# Side-chain swaps in a nanobody against acylphosphatase

The target was acylphosphatase from Campylobacterales.

Target sequence: MKRYRCIVKGVVQGVWYRKHVAEAAEAAGFLGYVQNLPDGSVEAVADMEAERLEEFEKILKKGSPLSQVESIVCEEVPYDTPFHDFRIVR

Starting nanobody, numbered sequentially: EVQLVESGGGVVQPGGSLRLSCAASGSVPSNNIMAWYRQAPGKQRELVALINARGLTVSADSVKGRFTISRVNAKDTVYLQMNSLRPEDTALYYCYMMSWRGGVERTYWGQGTLVTVSS

This is the structural model for those sequences.
Amino acid sequence: MKRYRCIVKGVVQGVWYRKHVAEAAEAAGFLGYVQNLPDGSVEAVADMEAERLEEFEKILKKGSPLSQVESIVCEEVPYDTPFHDFRIVR
Amino acid sequence: EVQLVESGGGVVQPGGSLRLSCAASGSVPSNNIMAWYRQAPGKQRELVALINARGLTVSADSVKGRFTISRVNAKDTVYLQMNSLRPEDTALYYCYMMSWRGGVERTYWGQGTLVTVSS
């Protein structure tokens, strides 16, 4: 079990991106959060086995009907307090 | 505090054009997104077009090729050029801004400008 932090750039705010990602991530059994960042990107943080990172990235790339994802950069970060759901942070 | 004021609505015949403007005033944060939404009677408010601070845009499928969103950041103003108007474009058009201020995401709405497309 590892923690990944992903930064998603593009048209990803104001287009229900976080809502669609959170719903898809929860349905797939991921625990973590998504948050709009001040620079217009979205931060997505989730705990998973390394083998599932590609699946999580596909959720982030699909986004919402109106989102346009230009890049996703994920990196492993130190494991911290466990997540118990997948939520939207505002 | 940010205030949004729309203008440019009116009555136009099918096939006509209108240009909507939305001026943002007050303490407008530099990193924001601006958008146009619309609401026809009895329908849910829907996104028409959105533009981010870098000038990237998205538009609803129903208006692609006919409506163009643009912005002038120095004036904190967003525009919607509406061409080839149809009766189904009749709605109250709202300006929208989402911004990041002091570590808090904020959203703002204008009062709306009415567009009526009829013979």

Every structure and binding outcome here was computed from a modelled interface rather than measured.

## Mutant 1

The binder's CDR2 took three swaps: Leu50 to Glu, Arg54 to Glu and Val58 to Thr. Leu50 had rested on target Gly14, Arg54 had formed a salt bridge with target Glu70, and Val58 had covered target Val11 and Gln68. With these in place, the binder was predicted to fall far below the starting design. No reliable pose emerged. Lost hydrophobic contact and repulsion from Glu70 were both plausible causes.

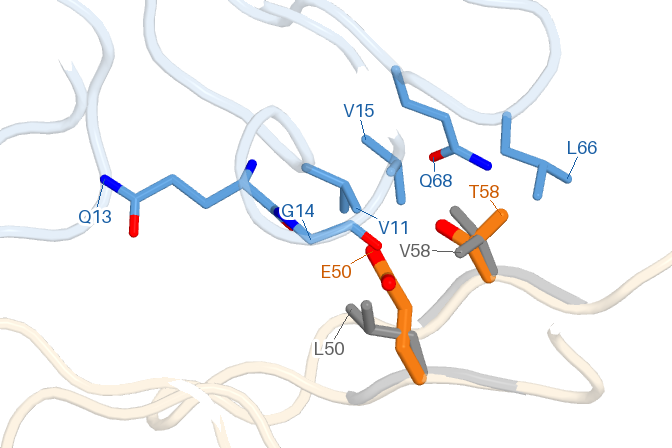
Val58 to Thr and Leu50 to Glu, overlaid on the earlier pose, with old side chains gray, new ones orange, and target residues including Val11, Gly14 and Gln68 blue. Each close-up shows one of several predicted models, with close polar atoms joined by dashes; the text follows the consensus of the predictions, so the two can differ.

## Mutant 2

The CDR3 swap Trp100 to Phe shrank a ring lying against target Asn36, Leu37 and Pro38. When it was introduced into the starting design, predicted binding weakened greatly. The model could not place the binder confidently, so this background may have needed the broader indole.

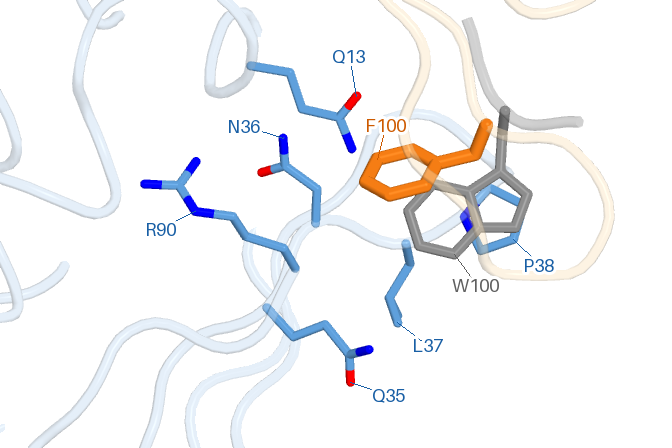
Trp100 to Phe, overlaid on the earlier pose near target Asn36, Leu37 and Pro38.

## Mutant 3

Leu56 to Gly removed a CDR2 side chain that leaned on target Val11. Were the binder to take on this swap, the model indicated, binding would improve, so it became the best design so far. Gly56 only grazed Val11, and binder Glu105 lost its salt bridge to target Arg18 and hydrogen bond to target Asn36. These losses did not explain the gain; perhaps glycine let the loop adopt a less strained backbone.

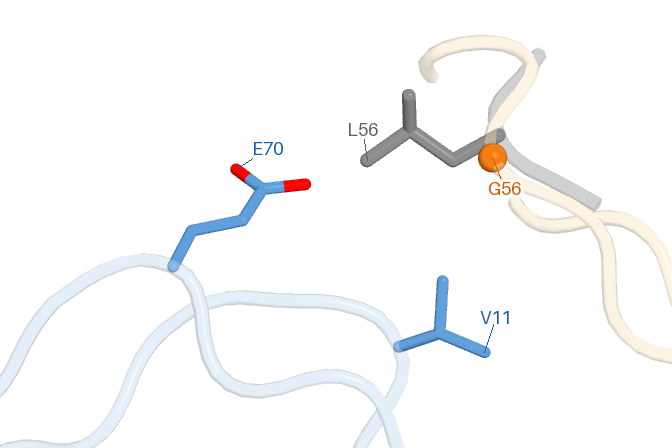
Leu56 to Gly near target Val11 and Glu70.

## Mutant 4

Glu105 to Ser replaced a CDR3 acid that now only brushed target Arg18, Asn36 and Arg90. With serine in place, the binder was predicted to badly underperform the best design so far. Its placement was uncertain. Even without close contact, the negative charge had probably been attracting the two arginines.

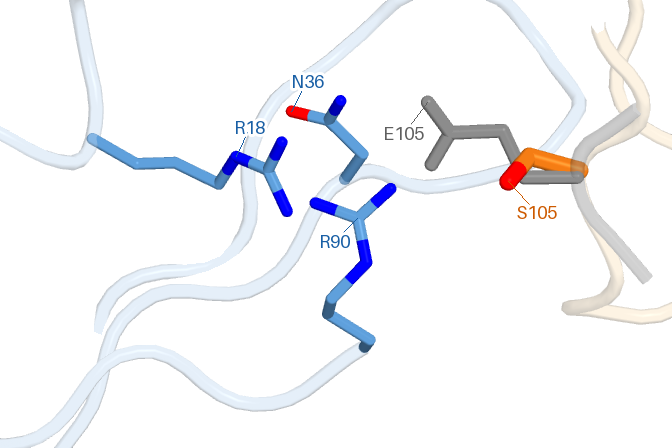
Glu105 to Ser, overlaid on the earlier pose near target Arg18, Asn36 and Arg90.

## Mutant 5

Thr57 to Gln and Val58 to Leu lengthened neighbouring CDR2 side chains. Thr57 had skimmed target Val11 and Gln68, while Val58 sat firmly against both. When the pair was introduced, computed binding dropped sharply, leaving no dependable pose. Short, beta-branched residues may have suited this strand, though neither swap was tested alone.

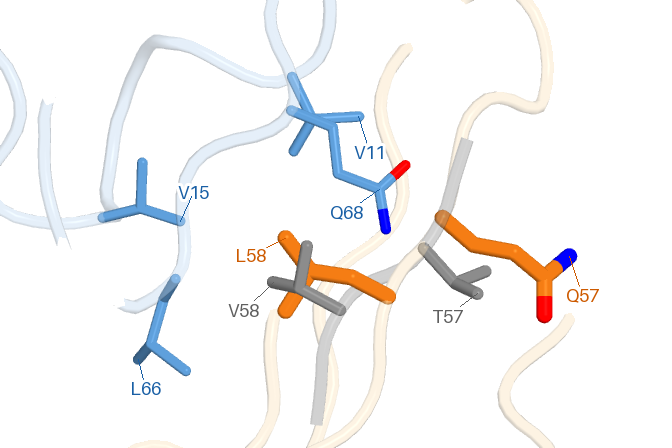
Val58 to Leu and Thr57 to Gln near target Val11, Leu66 and Gln68.

## Mutant 6

In CDR1, Asn31 to Val replaced a residue hydrogen-bonded to the backbone of target Pro38. Were the binder to adopt it, the expected result would be a large loss of binding. No convincing complex was found, possibly because valine's side chain cannot form hydrogen bonds and is too short to compensate through packing.

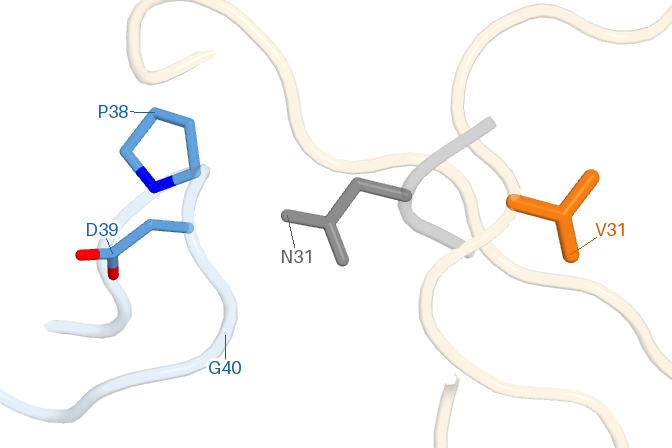
Asn31 to Val, overlaid on the earlier pose near target Pro38, Asp39 and Gly40.

## Mutant 7

Trp100 to Phe was tried in the binder carrying Gly56, where tryptophan still covered target Asn36, Leu37 and Pro38. With phenylalanine in place, the mutant was predicted to outbind the best design so far, and replaced it. Phe100 kept those contacts, and binder Glu105 regained its salt bridge to target Arg18. Only Gly56 distinguished this from mutant 2, suggesting that CDR2 influenced how the smaller ring could settle.

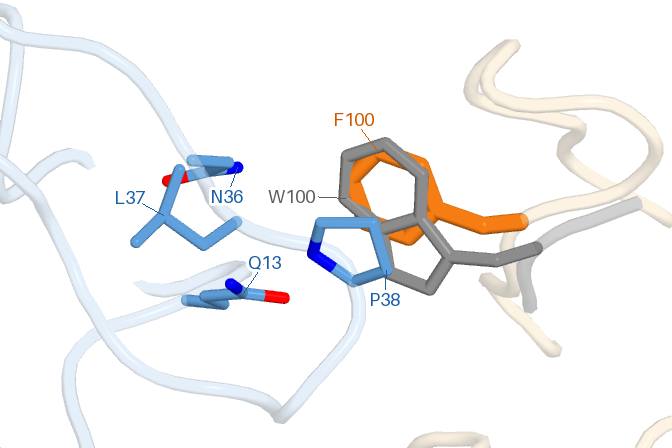
Trp100 to Phe near target Asn36, Leu37 and Pro38.

## Mutant 8

Asn52 to Met in CDR2 accompanied Glu105 to Gln. Asn52 had hydrogen-bonded to the backbone of target Gly10, and Glu105 had bonded with target Arg18 and Asn36. When both were introduced, modelled binding weakened severely and the pose became unreliable. Methionine lacks asparagine's amide and glutamine lacks glutamate's charge; either loss could have been responsible.

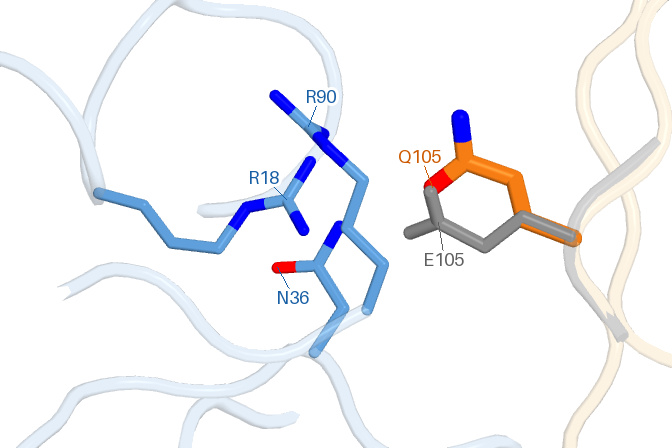
Glu105 to Gln, overlaid on the earlier pose near target Arg18, Asn36 and Arg90.

## Mutant 9

This mutant combined Leu50 to Gly, Arg54 to Gln and Glu105 to Asn. On the target, Leu50 had covered Gly14 and Val15, Arg54 had grazed Gly10, Asp39 and Glu70, and Glu105 had engaged Arg18 and Asn36. Were the binder to take all three, predicted binding would fall steeply. No clear pose remained, plausibly because hydrophobic packing and a charge pair were removed together.

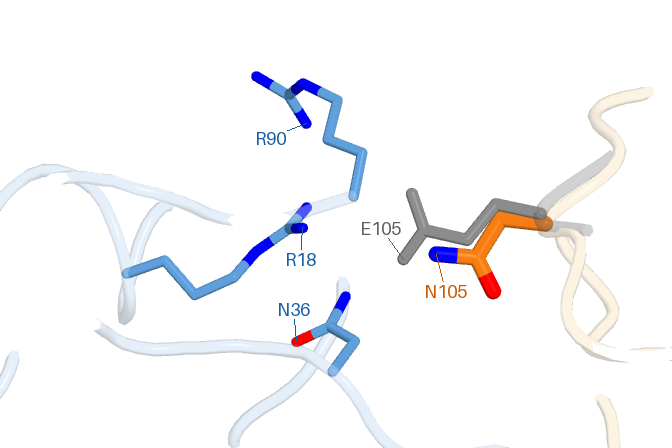
Glu105 to Asn, overlaid on the earlier pose near target Arg18, Asn36 and Arg90.

## Mutant 10

Ile33 to Gly in CDR1 came with Gly56 to Ile. Ile33 had pressed against target Gln13, while Gly56 scarcely reached target Val11. With both in place, the binder was predicted to trail the best design so far by a wide margin. It could not be positioned reliably. A gap at 33 or renewed bulk at 56 might have accounted for this.

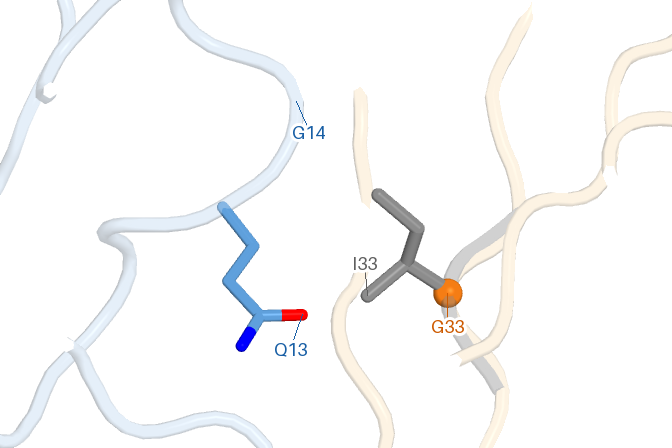
Ile33 to Gly, overlaid on the earlier pose near target Gln13 and Gly14.

## Mutant 11

Phe100 to Gln put a polar side chain where the ring had met target Asn36, Leu37 and Pro38. When it was introduced, predicted binding weakened. Gln100 still lay against Asn36 and Pro38 but no longer against Leu37, suggesting that a flexible amide covered this hydrophobic spot less well.

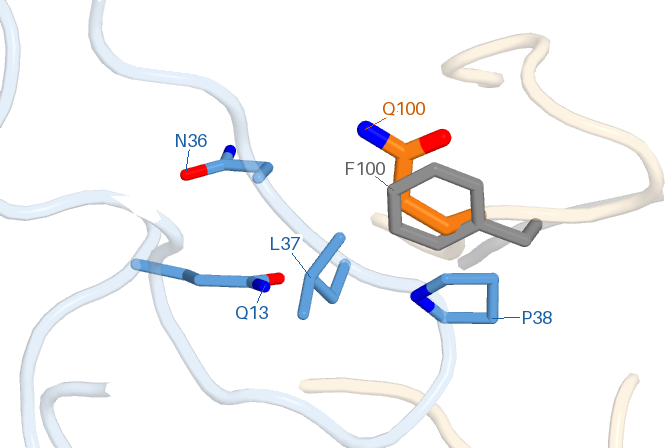
Phe100 to Gln near target Asn36, Leu37 and Pro38.

## Mutant 12

CDR2 received Arg54 to Gly, Thr57 to Asp and Ser59 to Val. The old target contacts were faint: Arg54 with Gly10, Asp39 and Glu70, Thr57 with Val11 and Gln68, and Ser59 with Leu66. Were the binder to carry these swaps, a large loss of binding would be expected.

None of the new residues held a steady contact. Binder Val58 gained packing against target Leu66, but binder Asn52 lost its hydrogen bond to target Gly10, hinting that the loop had shifted.

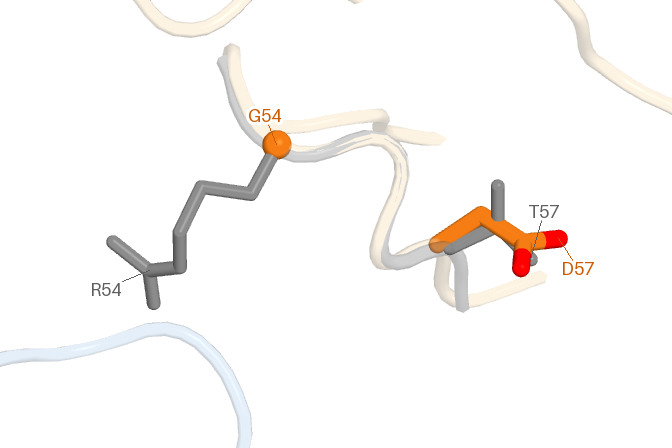
Thr57 to Asp and Arg54 to Gly, with the old binder overlaid on the new pose and no target residue near enough to draw.

## Mutant 13

Leu50 to Ser was paired with Thr57 to Ile. Leu50 had lain over target Gly14 and Val15, and Thr57 had brushed target Val11 and Gln68. With these in place, the binder was predicted to bind far more weakly, with no trustworthy pose. As in mutants 1 and 9, losing leucine's packing was a likely cause, though never an isolated one.

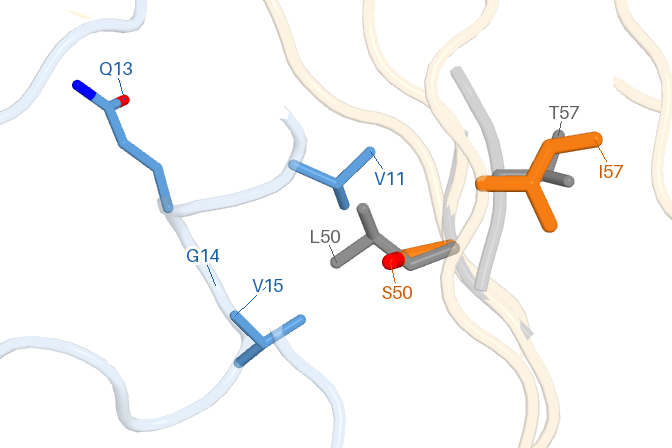
Leu50 to Ser and Thr57 to Ile, overlaid on the earlier pose near target Val11, Gly14 and Val15.

## Mutant 14

Met98 to Leu changed a CDR3 residue nestled against target Gln13. When it was introduced, computed binding weakened greatly and the binder's placement became doubtful. Branched leucine may have fitted poorly into the space that flexible methionine occupied in this design.

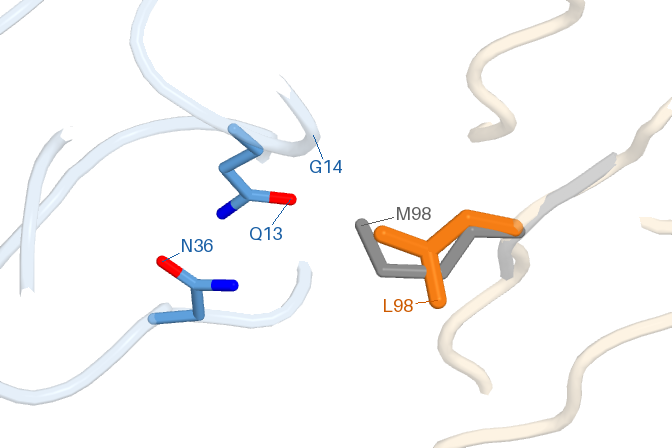
Met98 to Leu, overlaid on the earlier pose near target Gln13, Gly14 and Asn36.

## Mutant 15

Ile33 to Met, Val58 to Leu and Phe100 to Leu altered every CDR. On the target, Ile33 had contacted Gln13, Val58 had met Val11 and Gln68, and Phe100 had spanned Asn36 through Pro38. Were the binder to take this set, modelled binding would be much poorer. No credible pose resulted. All three positions stayed hydrophobic, so shape probably mattered too.

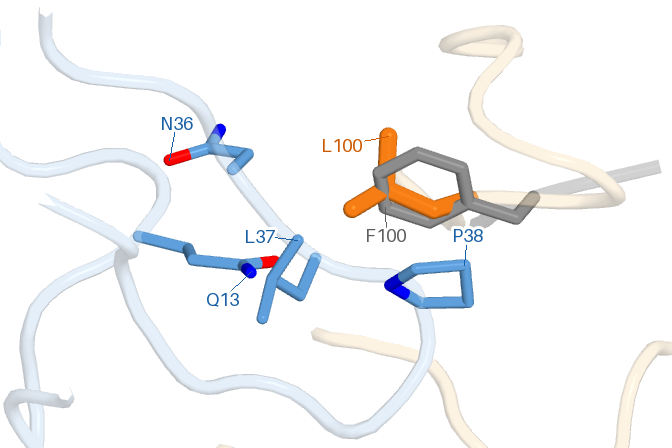
Phe100 to Leu, overlaid on the earlier pose near target Asn36, Leu37 and Pro38.

## Mutant 16

The swaps were Asn31 to Tyr, Ala53 to Ser and Ser99 to Gly. Asn31 had hydrogen-bonded to the backbone of target Pro38 and Asp39 and rested against Asp39. Ala53 in CDR2 and Ser99 in CDR3 had no consistent target contact. With these in place, the binder was predicted to outbind the best design so far, and all three were kept.

Tyr31 lay against target Asp39 and Gly40, while binder Ser53 and Gly99 made no lasting contact and binder Asn52 lost its bond to target Gly10. Ring packing may have outweighed the lost hydrogen bonds, but the other swaps could have helped indirectly.

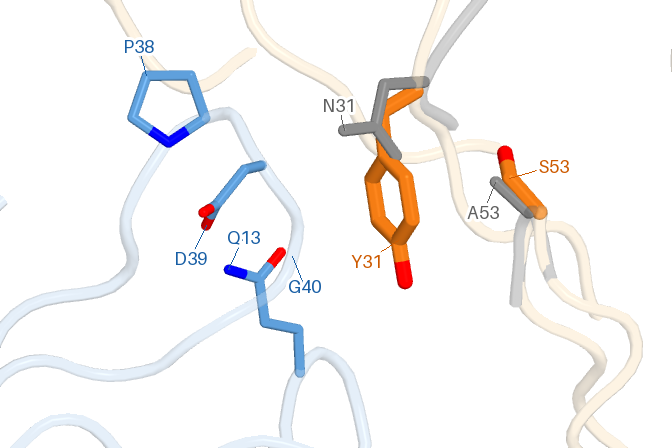
Asn31 to Tyr and Ala53 to Ser, shown with target Pro38, Asp39 and Gly40.

## Mutant 17

Ile33 to Val was combined with Met98 to Leu. Ile33 now only skimmed target Gln13 and Gly14, while Met98 sat against Gln13. When both were introduced, predicted binding improved, and they were carried forward.

Both new residues touched target Gln13 lightly, and Leu98 also grazed target Gly14 and Asn36, which did not explain the gain. The smaller valine, or the swaps from mutant 16, may have accommodated the leucine that was disfavored in mutant 14.

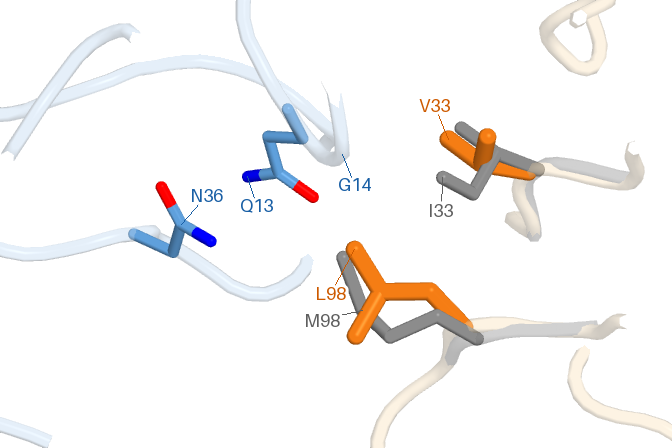
Met98 to Leu and Ile33 to Val near target Gln13, Gly14 and Asn36.

## Mutant 18

CDR3 took Leu98 to Val and Phe100 to Tyr. Leu98 had brushed target Gln13, Gly14 and Asn36, and Phe100 had covered target Asn36 through Pro38. Were the binder to adopt both, the predicted result would be a large loss of binding.

Tyr100 kept the ring contacts and added a hydrogen bond to the Asn36 backbone, and binder Leu47 gained packing against target Leu66, but Val98 lost steady contact. A cavity at 98 or the cost of burying a hydroxyl may have outweighed the additions.

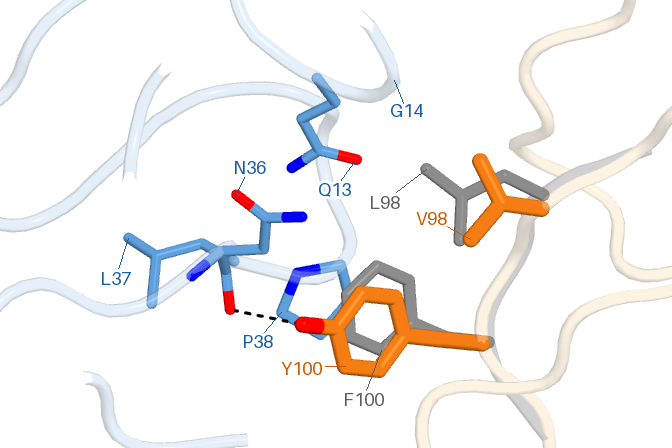
Phe100 to Tyr and Leu98 to Val near target Gln13, Asn36, Leu37 and Pro38.

## Mutant 19

Tyr31 to Asn restored the original CDR1 residue where the ring had met target Asp39 and Gly40. With asparagine in place, the binder was predicted to fall far short of the best design so far, and its pose was uncertain. This lone swap suggested that tyrosine's packing mattered in this background.

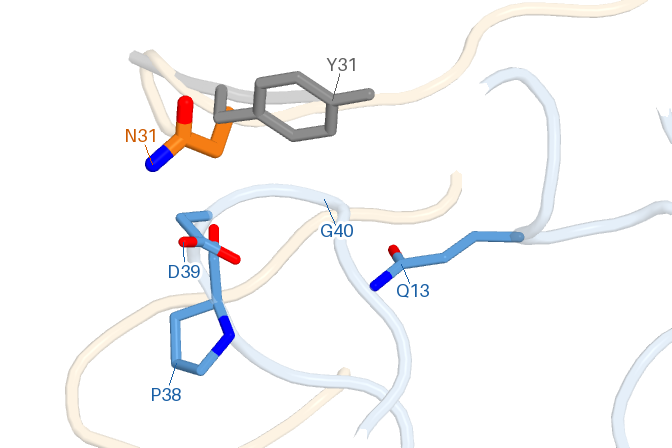
Tyr31 to Asn, overlaid on the earlier pose near target Pro38, Asp39 and Gly40.

## What the predictions favored

Mutant 17 was the best overall, with a confidently modelled interface and far better predicted binding than the start. It carried Tyr31, Val33, Ser53, Gly56, Leu98, Gly99 and Phe100.

Final sequence: EVQLVESGGGVVQPGGSLRLSCAASGSVPSYNVMAWYRQAPGKQRELVALINSRGGTVSADSVKGRFTISRVNAKDTVYLQMNSLRPEDTALYYCYMLGFRGGVERTYWGQGTLVTVSS

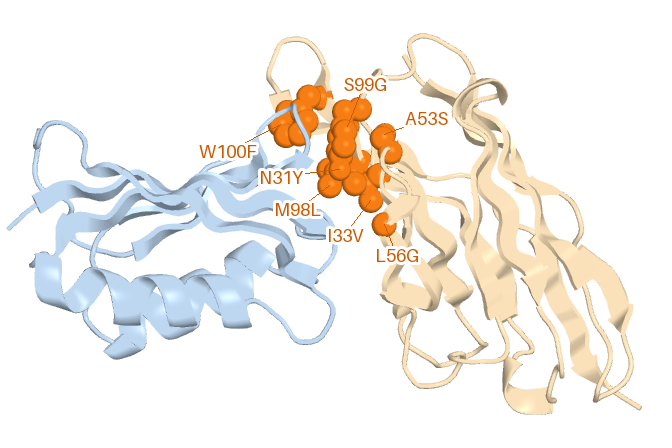
The whole final complex, with the target pale blue, the binder pale orange and side chains that differ from the start as orange spheres.

The predictions favored two aromatic binder residues along one stretch of the target: Phe100 against target Asn36, Leu37 and Pro38, and Tyr31 against target Asp39 and Gly40. They also favored an acid at binder position 105, which finally formed salt bridges with target Arg18 and Arg90 and a hydrogen bond with Asn36. Binder Arg54 added a hydrogen bond to the backbone of target Asp39.

Aliphatic binder residues carried the rest: framework Leu47 on target Trp16, Leu50 on target Gly14 and Val15, and compact Val58 on target Val11, Leu66 and Gln68.

The modelling argued against neutralizing binder position 105, losing either ring, making 50 small or polar, or enlarging 58, although much of that evidence came from combined swaps. Some preferences depended on context: Phe100 was favored only once Gly56 was present, and Leu98 only alongside Val33 in the design carrying Tyr31, Ser53 and Gly99.